Scientist: The target is a CBS domain-containing protein from Mesorhizobium: MKSQAVLKPLTTARELVEAAIHFIPVGSIVSVRDIVAAVRKADPDLQVTDCELVETIMDRATLHGQFVCFDLRQV

The starting antibody Fv, numbered sequentially along VH and along VL, is: VH: EVQLVQSGAEVKKPGESLKISCKGSGYKFRFLFLGWVRQMPGKGLEWMGIINPIFSIIRYSPSFQGQVTISADKSITTAYLQWSSLKASDTAMYYCARLVTHGRASYFDLWGQGTLVTVSS VL: DIVMTQTPLSSPVTLGQPASISCRSSQSLENRNGGNSLSWLQQRPGQPPRLLIYEGSKRFSGVPDRFSGSGAGTDFTLKISRVEAEDVGVYYCMQDYGGQYTFGGGTKVEIK

The predicted pose of the binder on its target:
């Protein structure tokens, strides 16, 4: 179960992802790589893992009728 | 308490430039969209555009594309509406408003007090 | 572009009586995920607009419960169950469908 301290960063992640994808049309393909990069640039100190952020992107894109491209590069 | 505070009324002549501002009082705009709305004297409301500088999103109404410039400061606390050359037809009240997004819905939940711009010879 | 048509243009009302304002859009405002992309705003004389209703029917925080929004798709209604003196002003609907924002022409509510 996630702690209260983790829930505040997850709320921030959701808000950032929502803002990033709001104007992307229904049925569009959302790039995981592009959204992760945008969110990290917007809040470099965001206390969520990449896994949590990808999960957030999937959840929000699905809610908005968008498709997800899993294009996150291996480093 | 969050408030949107706009710059004061302006009296200008045709051809002059102008930049008006909208600042969040005691609040950061890092995660917010800010929009601009025109109300010509005795007329209704017209959406001009919105900005989110964090994600480099600027969207103009087709009626205002190329007529004005919307921008924000680097601290993302102040948005601006700017004309390079004012016309008498730009005489209006200009409001800024915070846009909230939730899923596919969006709405203007907080409004500034307005900036009256008067352009006359 | 989505066209928003408000009726009536003017609604003179006796204090304590209901008022009803209609807004029609040229296309459906229903979102894919449910909900309607429609807001209602109030502008009292000499004041900035303020939000009353969002998503078609949700009352914004601090708005009295005498204000209610209803409708779906292309037809929406704002009702004031018992008009008070402070309700005088112009009411606007606004669509937020597809990342465009269009206001209705406004309905003036006044006390007769």

Colleague: Every structure and outcome here comes from prediction, with no binding measured.

Scientist: What happens with VH F55L+R104G and VL R32P?

Colleague: The modelled interface deteriorates sharply. Originally, VH Phe55 rests on a hydrophobic patch of target Leu16, Ala19, Ala20, Ala38 and Ala42. VH Arg104 hydrogen-bonds to the target backbone at His22 and Ile24, and VL Arg32 lies against target Val26 and Gly65. The variant cannot be placed reliably, so its contacts are unknown.

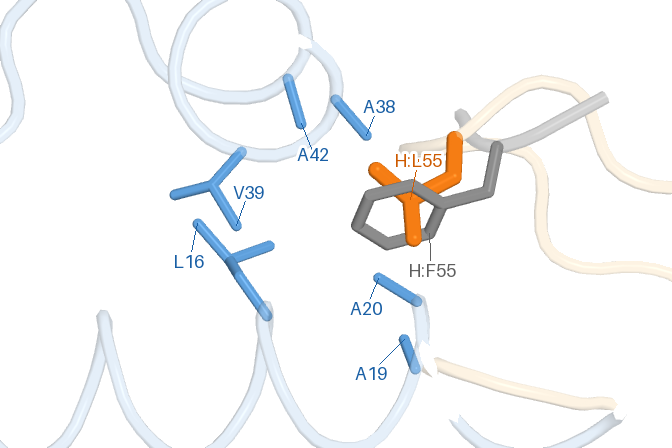
VH F55L beside target Leu16, Ala19 and Ala38, with the old side chain gray, the new one orange and target residues blue. The close-ups each come from a single predicted structure, whose polar contacts are dashed; the text follows the consensus of the predictions, so the two can differ.

Scientist: And VH F55L+G103N?

Colleague: The modelled interface deteriorates. VH Gly103 had a backbone hydrogen bond to target His22. Asparagine allows fewer backbone shapes than glycine, but without a dependable pose the cause stays open.

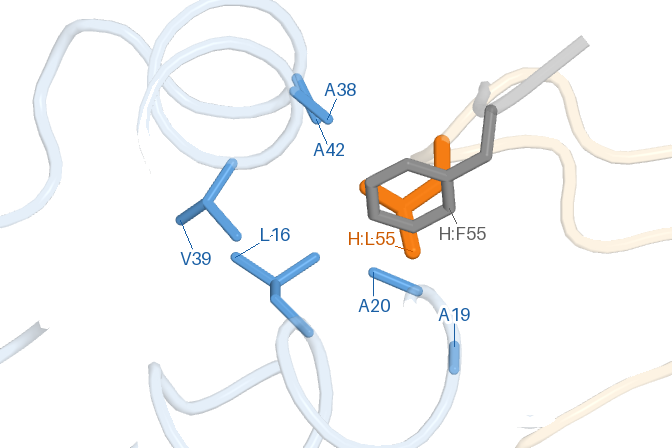
VH F55L near target Ala20, Val39 and Ala42.

Scientist: What about VH F55S+A105G+S106D?

Colleague: The modelled interface deteriorates badly, again leaving the pose uncertain. VH Ala105 and Ser106 only grazed target His22, so a small, polar serine facing the hydrophobic patch is a plausible suspect.

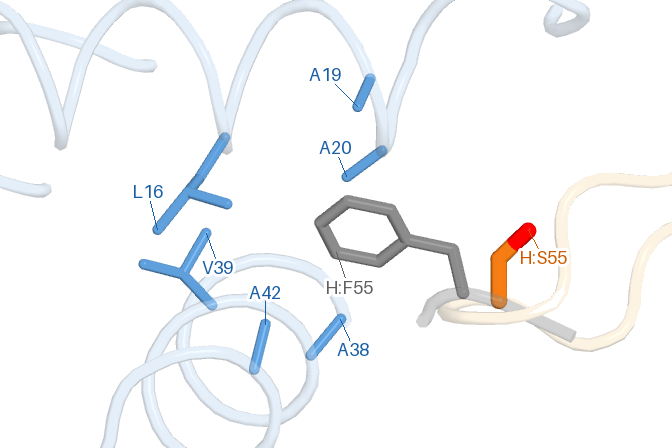
VH F55S with target Leu16, Ala19 and Ala38.

Scientist: How does VH F31L+I54M+R104H fare?

Colleague: There is a large deterioration in the modelled interface. VH Phe31 and Ile54 covered target Leu16 and Ala42 respectively, and histidine may be too short to replace arginine's backbone bonds. No trustworthy pose emerges to check that.

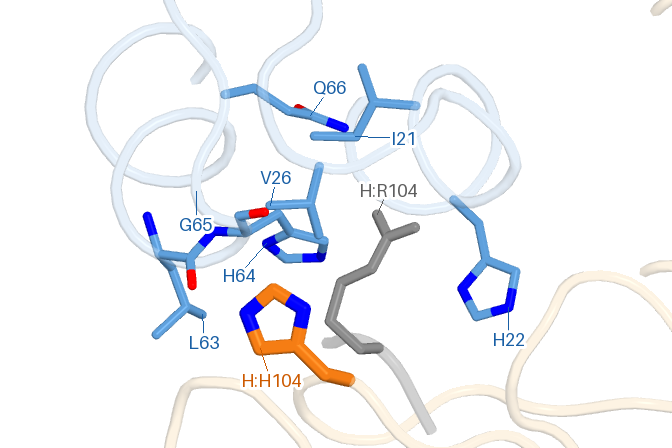
VH R104H laid onto the earlier pose, near target His22 and His64.

Scientist: What does VH I54A+H102D do?

Colleague: The modelled interface improves greatly, and this design becomes the running best. VH His102 had no stable contact, whereas aspartate forms a salt bridge with target Arg60 and a backbone hydrogen bond to target Glu18, despite their like charges. VH Ala54 only brushes target Ala42. Elsewhere, VH Thr101 bonds to target Glu18, and VH Phe31 reaches target Thr12 and Asp43. The new polar network probably helps, though neither mutation is isolated.

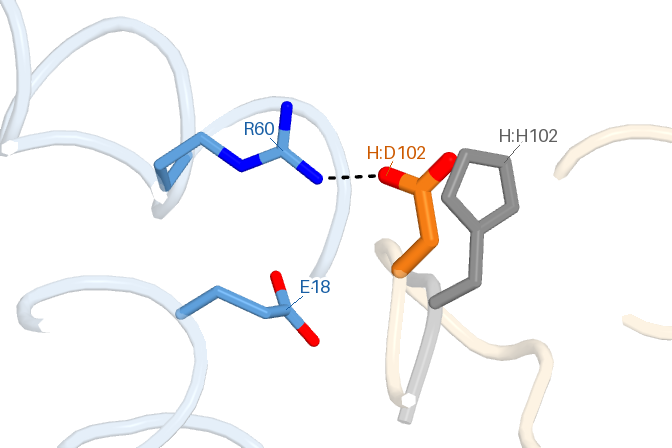
VH H102D with target Glu18 and Arg60.

Scientist: On that background, what about VH F31L+F55L+L99W?

Colleague: The modelled interface deteriorates steeply. VH Leu31 holds none of phenylalanine's contacts, and VH Leu55 lets go of target Leu16 and Val39. VH Trp99 reaches target His22, but two hydrogen bonds to target Glu18 disappear, so the added bulk may disturb the loop.

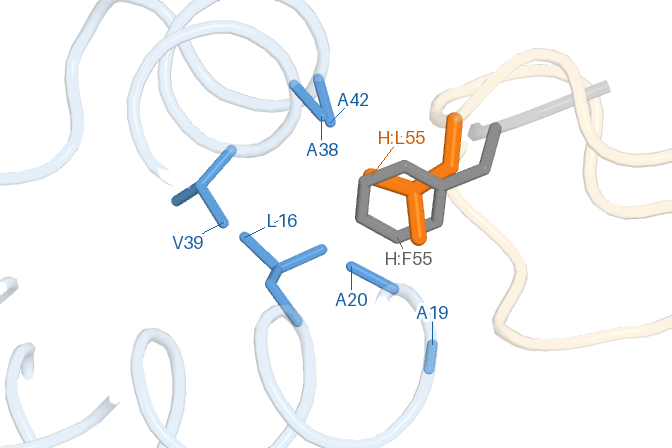
VH F55L facing target Leu16, Ala20 and Val39.

Scientist: And VH F33Y+D102G?

Colleague: Here the modelled interface deteriorates. VH Tyr33 keeps its ring against target Ala19 and Phe23 and adds a bond to the Ala19 backbone. VH Gly102 bonds to target Arg60 through its backbone, but the salt bridge and several target Glu18 contacts go, perhaps outweighing that gain.

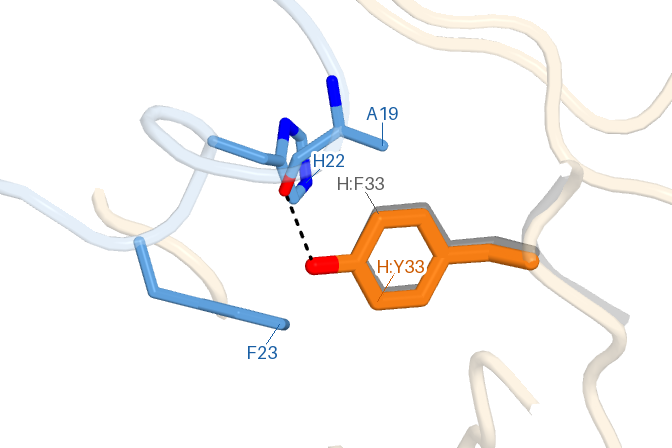
VH F33Y among target Ala19, His22 and Phe23.

Scientist: What comes of VH G103N with VL R32P?

Colleague: The modelled interface holds about level, and neither is kept. VH Asn103 adds hydrogen bonds to target Arg14 and Arg60, while VL Pro32 still touches target Val26. However, VH Phe31 loses its packing, so gains and losses may cancel.

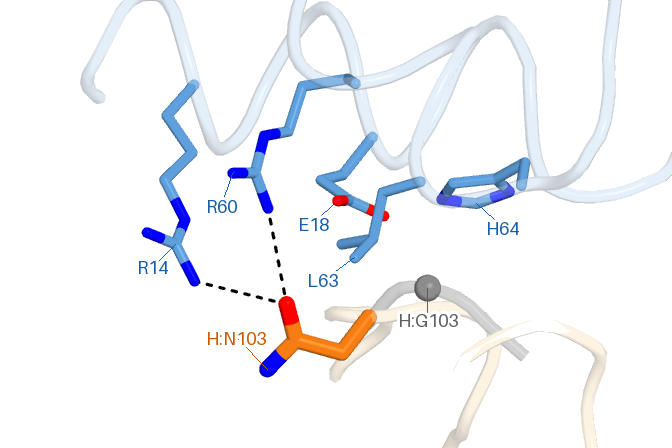
VH G103N with target Arg14, Glu18 and Arg60.

Scientist: What if VH F55L+G103N goes onto this running best?

Colleague: The modelled interface is essentially unchanged, so the running best stays. VH Leu55 covers most of the hydrophobic patch and VH Asn103 bonds to target Arg60, while some target Glu18 contacts drop out. This same pair hurt the starting design, so its effect depends on the background.

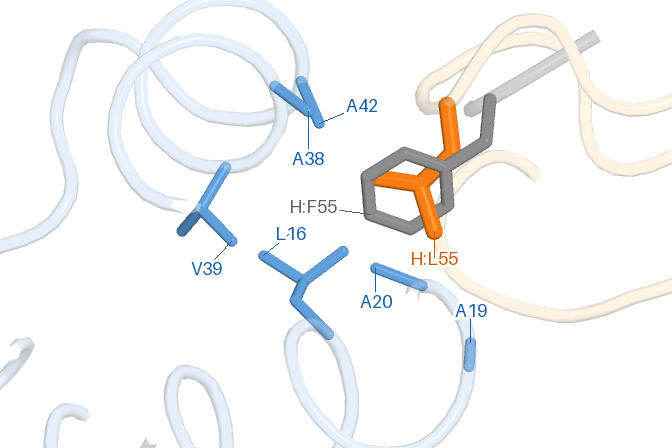
VH F55L against target Leu16, Ala19, Ala20 and Ala38.

Scientist: How about VH F55M+D102H?

Colleague: The modelled interface deteriorates severely. Flexible VH Met55 touches only target Ala20 and Ala38, and VH His102 gives up the salt bridge to target Arg60. Both hydrophobic coverage and charge pairing shrink, and either could matter.

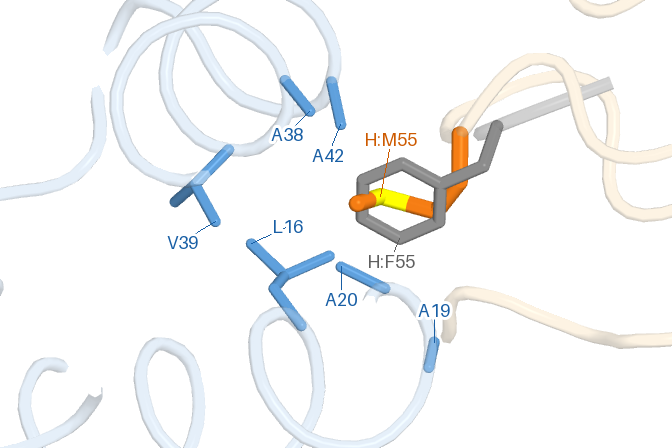
VH F55M beside target Leu16, Ala20 and Ala38.

Scientist: And VH T101Y with VL N33T?

Colleague: A major deterioration of the modelled interface follows. VH Tyr101 bonds to target His64 where threonine bonded to target Glu18, and VH Asp102 loses its bond to that glutamate too. VL Thr33 touches target Leu63 without asparagine's bond to its backbone. The new contacts seem a poor exchange.

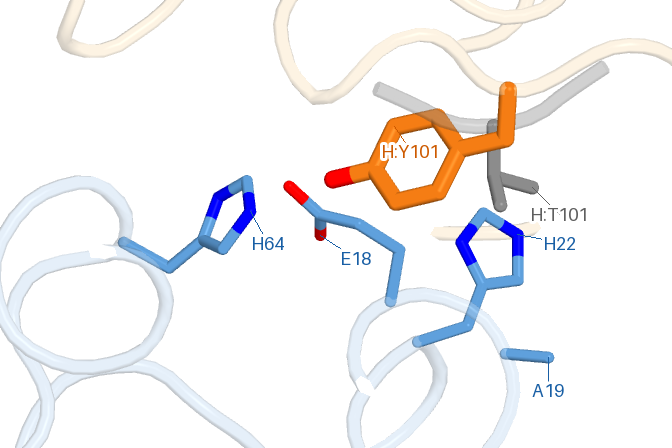
VH T101Y among target Glu18, His22 and His64.

Scientist: What does VH R59F+G103N+R104W give?

Colleague: The modelled interface deteriorates strongly. VH Phe59 still meets target Phe23, and VH Asn103 adds hydrogen bonds. VH Trp104, however, rests on target Leu63, abandoning arginine's bonds to target His22 and His64. A bulky ring may suit this polar spot poorly.

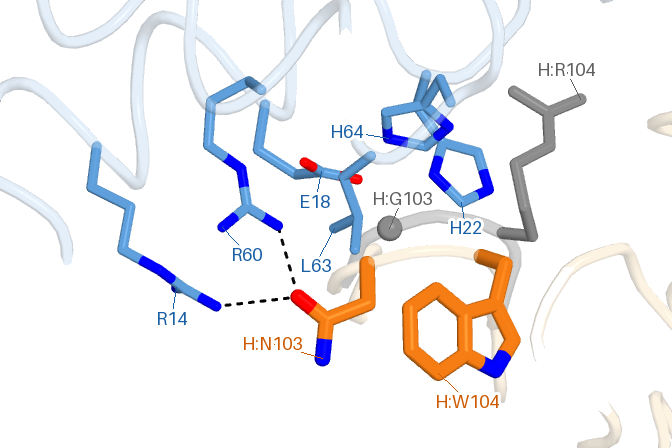
VH G103N+R104W near target His22, Leu63 and His64, with the old binder laid onto the new pose.

Scientist: And VH R59F with VL R32S?

Colleague: The modelled interface again deteriorates greatly. Short VL Ser32 keeps target Val26 but loses Gly65 and the bond to the Thr62 backbone. VH Phe59 retains target Phe23, yet it features in both of these setbacks and may carry a cost the contacts don't reveal.

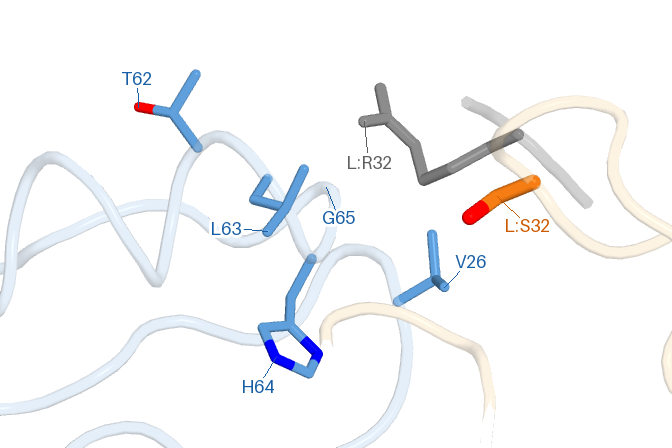
VL R32S with target Val26, Thr62 and Gly65.

Scientist: What about VH F31E+S106G with VL Y101F?

Colleague: The modelled interface deteriorates drastically, with no reliable pose. VH Ser106 and VL Tyr101 scarcely met the target, whereas VH Phe31 lay against target Thr12, Leu16 and Asp43. Glutamate there would remove a hydrophobic ring and might repel the aspartate.

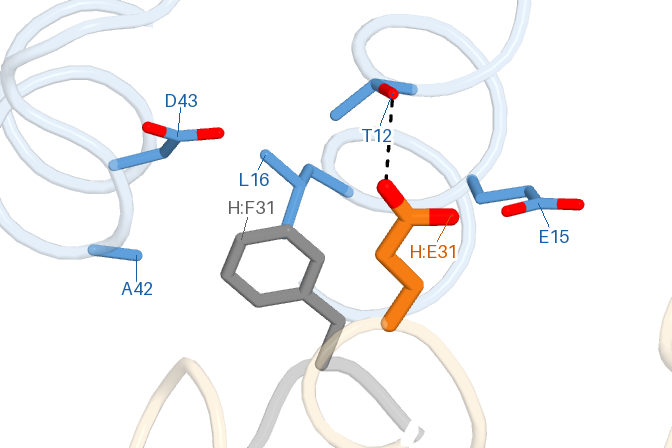
VH F31E near target Glu15, Leu16 and Asp43.

Scientist: How does VH N52A+T101K+G103Y turn out?

Colleague: The modelled interface deteriorates by a wide margin. VH Ala52 loses only a glancing contact, but VH Lys101 and Tyr103 make none of their predecessors' hydrogen bonds to target Glu18, His22 or His64. The pose shifts and VH Phe31 disengages, suggesting that the larger side chains don't fit the earlier arrangement.

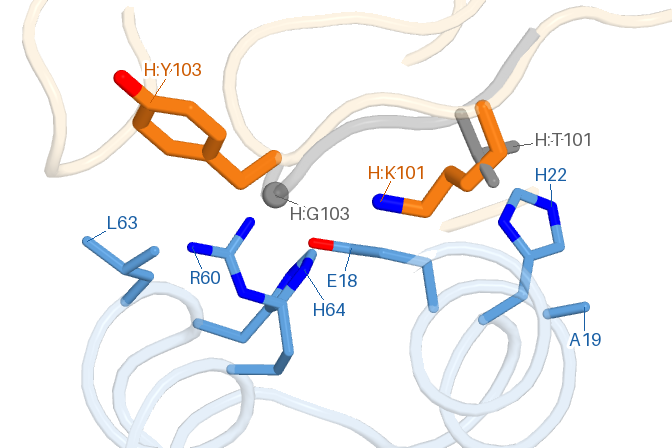
VH T101K+G103Y with target Glu18, His22 and His64.

Scientist: And VH R104G with VL R32Y?

Colleague: The modelled interface comes out about even, and neither is carried forward. VH Gly104 loses arginine's side-chain contacts but bonds to target His64 through its backbone. VL Tyr32 spreads over target Val26, His64 and Gly65, possibly compensating.

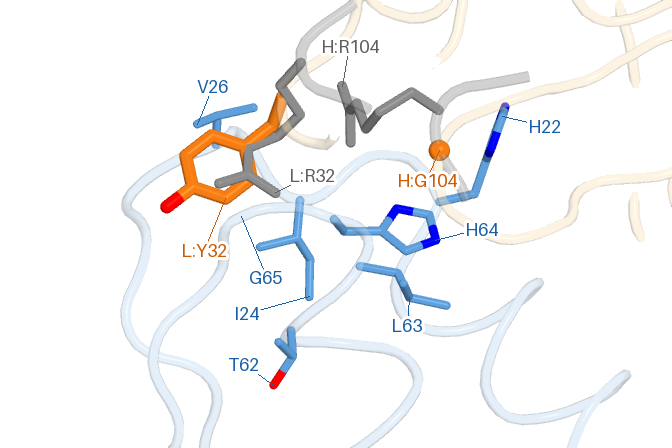
VH R104G and VL R32Y near target Val26, His64 and Gly65.

Scientist: What happens with VH K28R+F33Y+F55L?

Colleague: The modelled interface improves, making this the running best. VH Arg28 keeps lysine's hydrogen bond to target Thr12 and adds a salt bridge to target Glu15. VH Tyr33 bonds to the target Ala19 backbone while preserving its ring contacts, and VH Leu55 covers the patch except for target Val39. The added polar bonds plausibly explain the gain, though the three mutations cannot be separated.

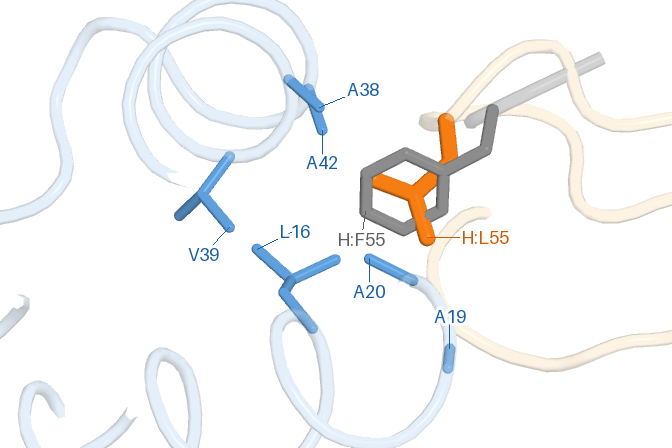
VH F55L with target Leu16, Ala19, Val39 and Ala42.

Scientist: From there, what about VH F31Y+G103N?

Colleague: The modelled interface stays much the same, so neither is adopted. VH Tyr31 gains a hydrogen bond to target Asp43 but loses Thr12. VH Asn103 keeps glycine's backbone bonds and touches target Leu63, while VH Asp102 loses its bond to target Glu18. These look like even trades.

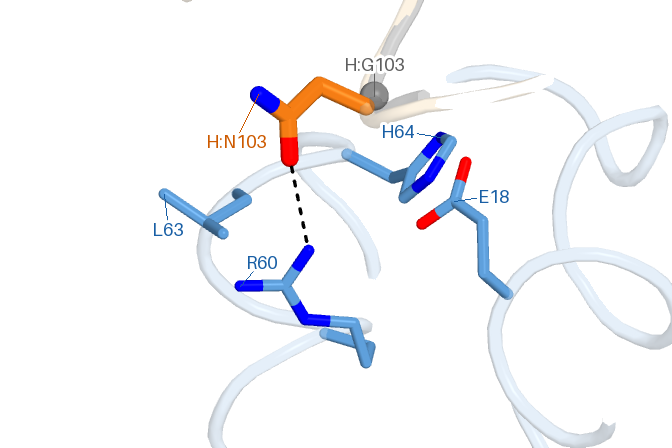
VH G103N beside target Glu18, Leu63 and His64.

Scientist: Which design is best overall?

Colleague: The one carrying VH K28R+F33Y+I54A+F55L+H102D, with VL unchanged. Its modelled interface is confidently placed and greatly improved over the start. Its sequence is: VH: EVQLVQSGAEVKKPGESLKISCKGSGYRFRFLYLGWVRQMPGKGLEWMGIINPALSIIRYSPSFQGQVTISADKSITTAYLQWSSLKASDTAMYYCARLVTDGRASYFDLWGQGTLVTVSS VL: DIVMTQTPLSSPVTLGQPASISCRSSQSLENRNGGNSLSWLQQRPGQPPRLLIYEGSKRFSGVPDRFSGSGAGTDFTLKISRVEAEDVGVYYCMQDYGGQYTFGGGTKVEIK

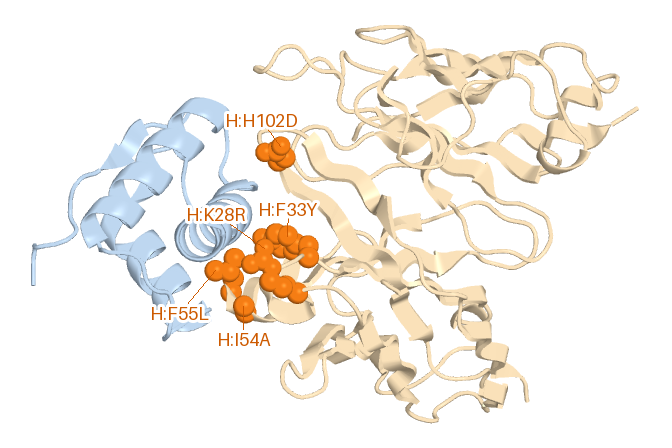
The whole final complex, with the target pale blue, the binder pale orange and side chains that differ from the start as orange spheres.

Scientist: So what does this target want from a binder?

Colleague: The predictions favor hydrophobic cover flanked by polar bonds. That means phenylalanine or, depending on background, leucine at VH 55 over the target's alanine-rich patch, with aromatic rings at VH 31 and 33 against target Leu16 and Phe23. They favor aspartate at VH 102 for target Arg60, and arginine at VH 28 for target Glu15. Compact residues, threonine at VH 101 and glycine or sometimes asparagine at VH 103, appear to let the loop backbone reach target Glu18, His22 and His64. Arginines suit VH 104 and VL 32, although glycine and tyrosine, respectively, do about as well together.

The predictions disfavor designs with serine or methionine at VH 55, leucine or glutamate at VH 31, phenylalanine at VH 59, or bulky replacements at VH 99, 101, 103 and 104. Each came with other mutations, so these individual preferences remain inferences.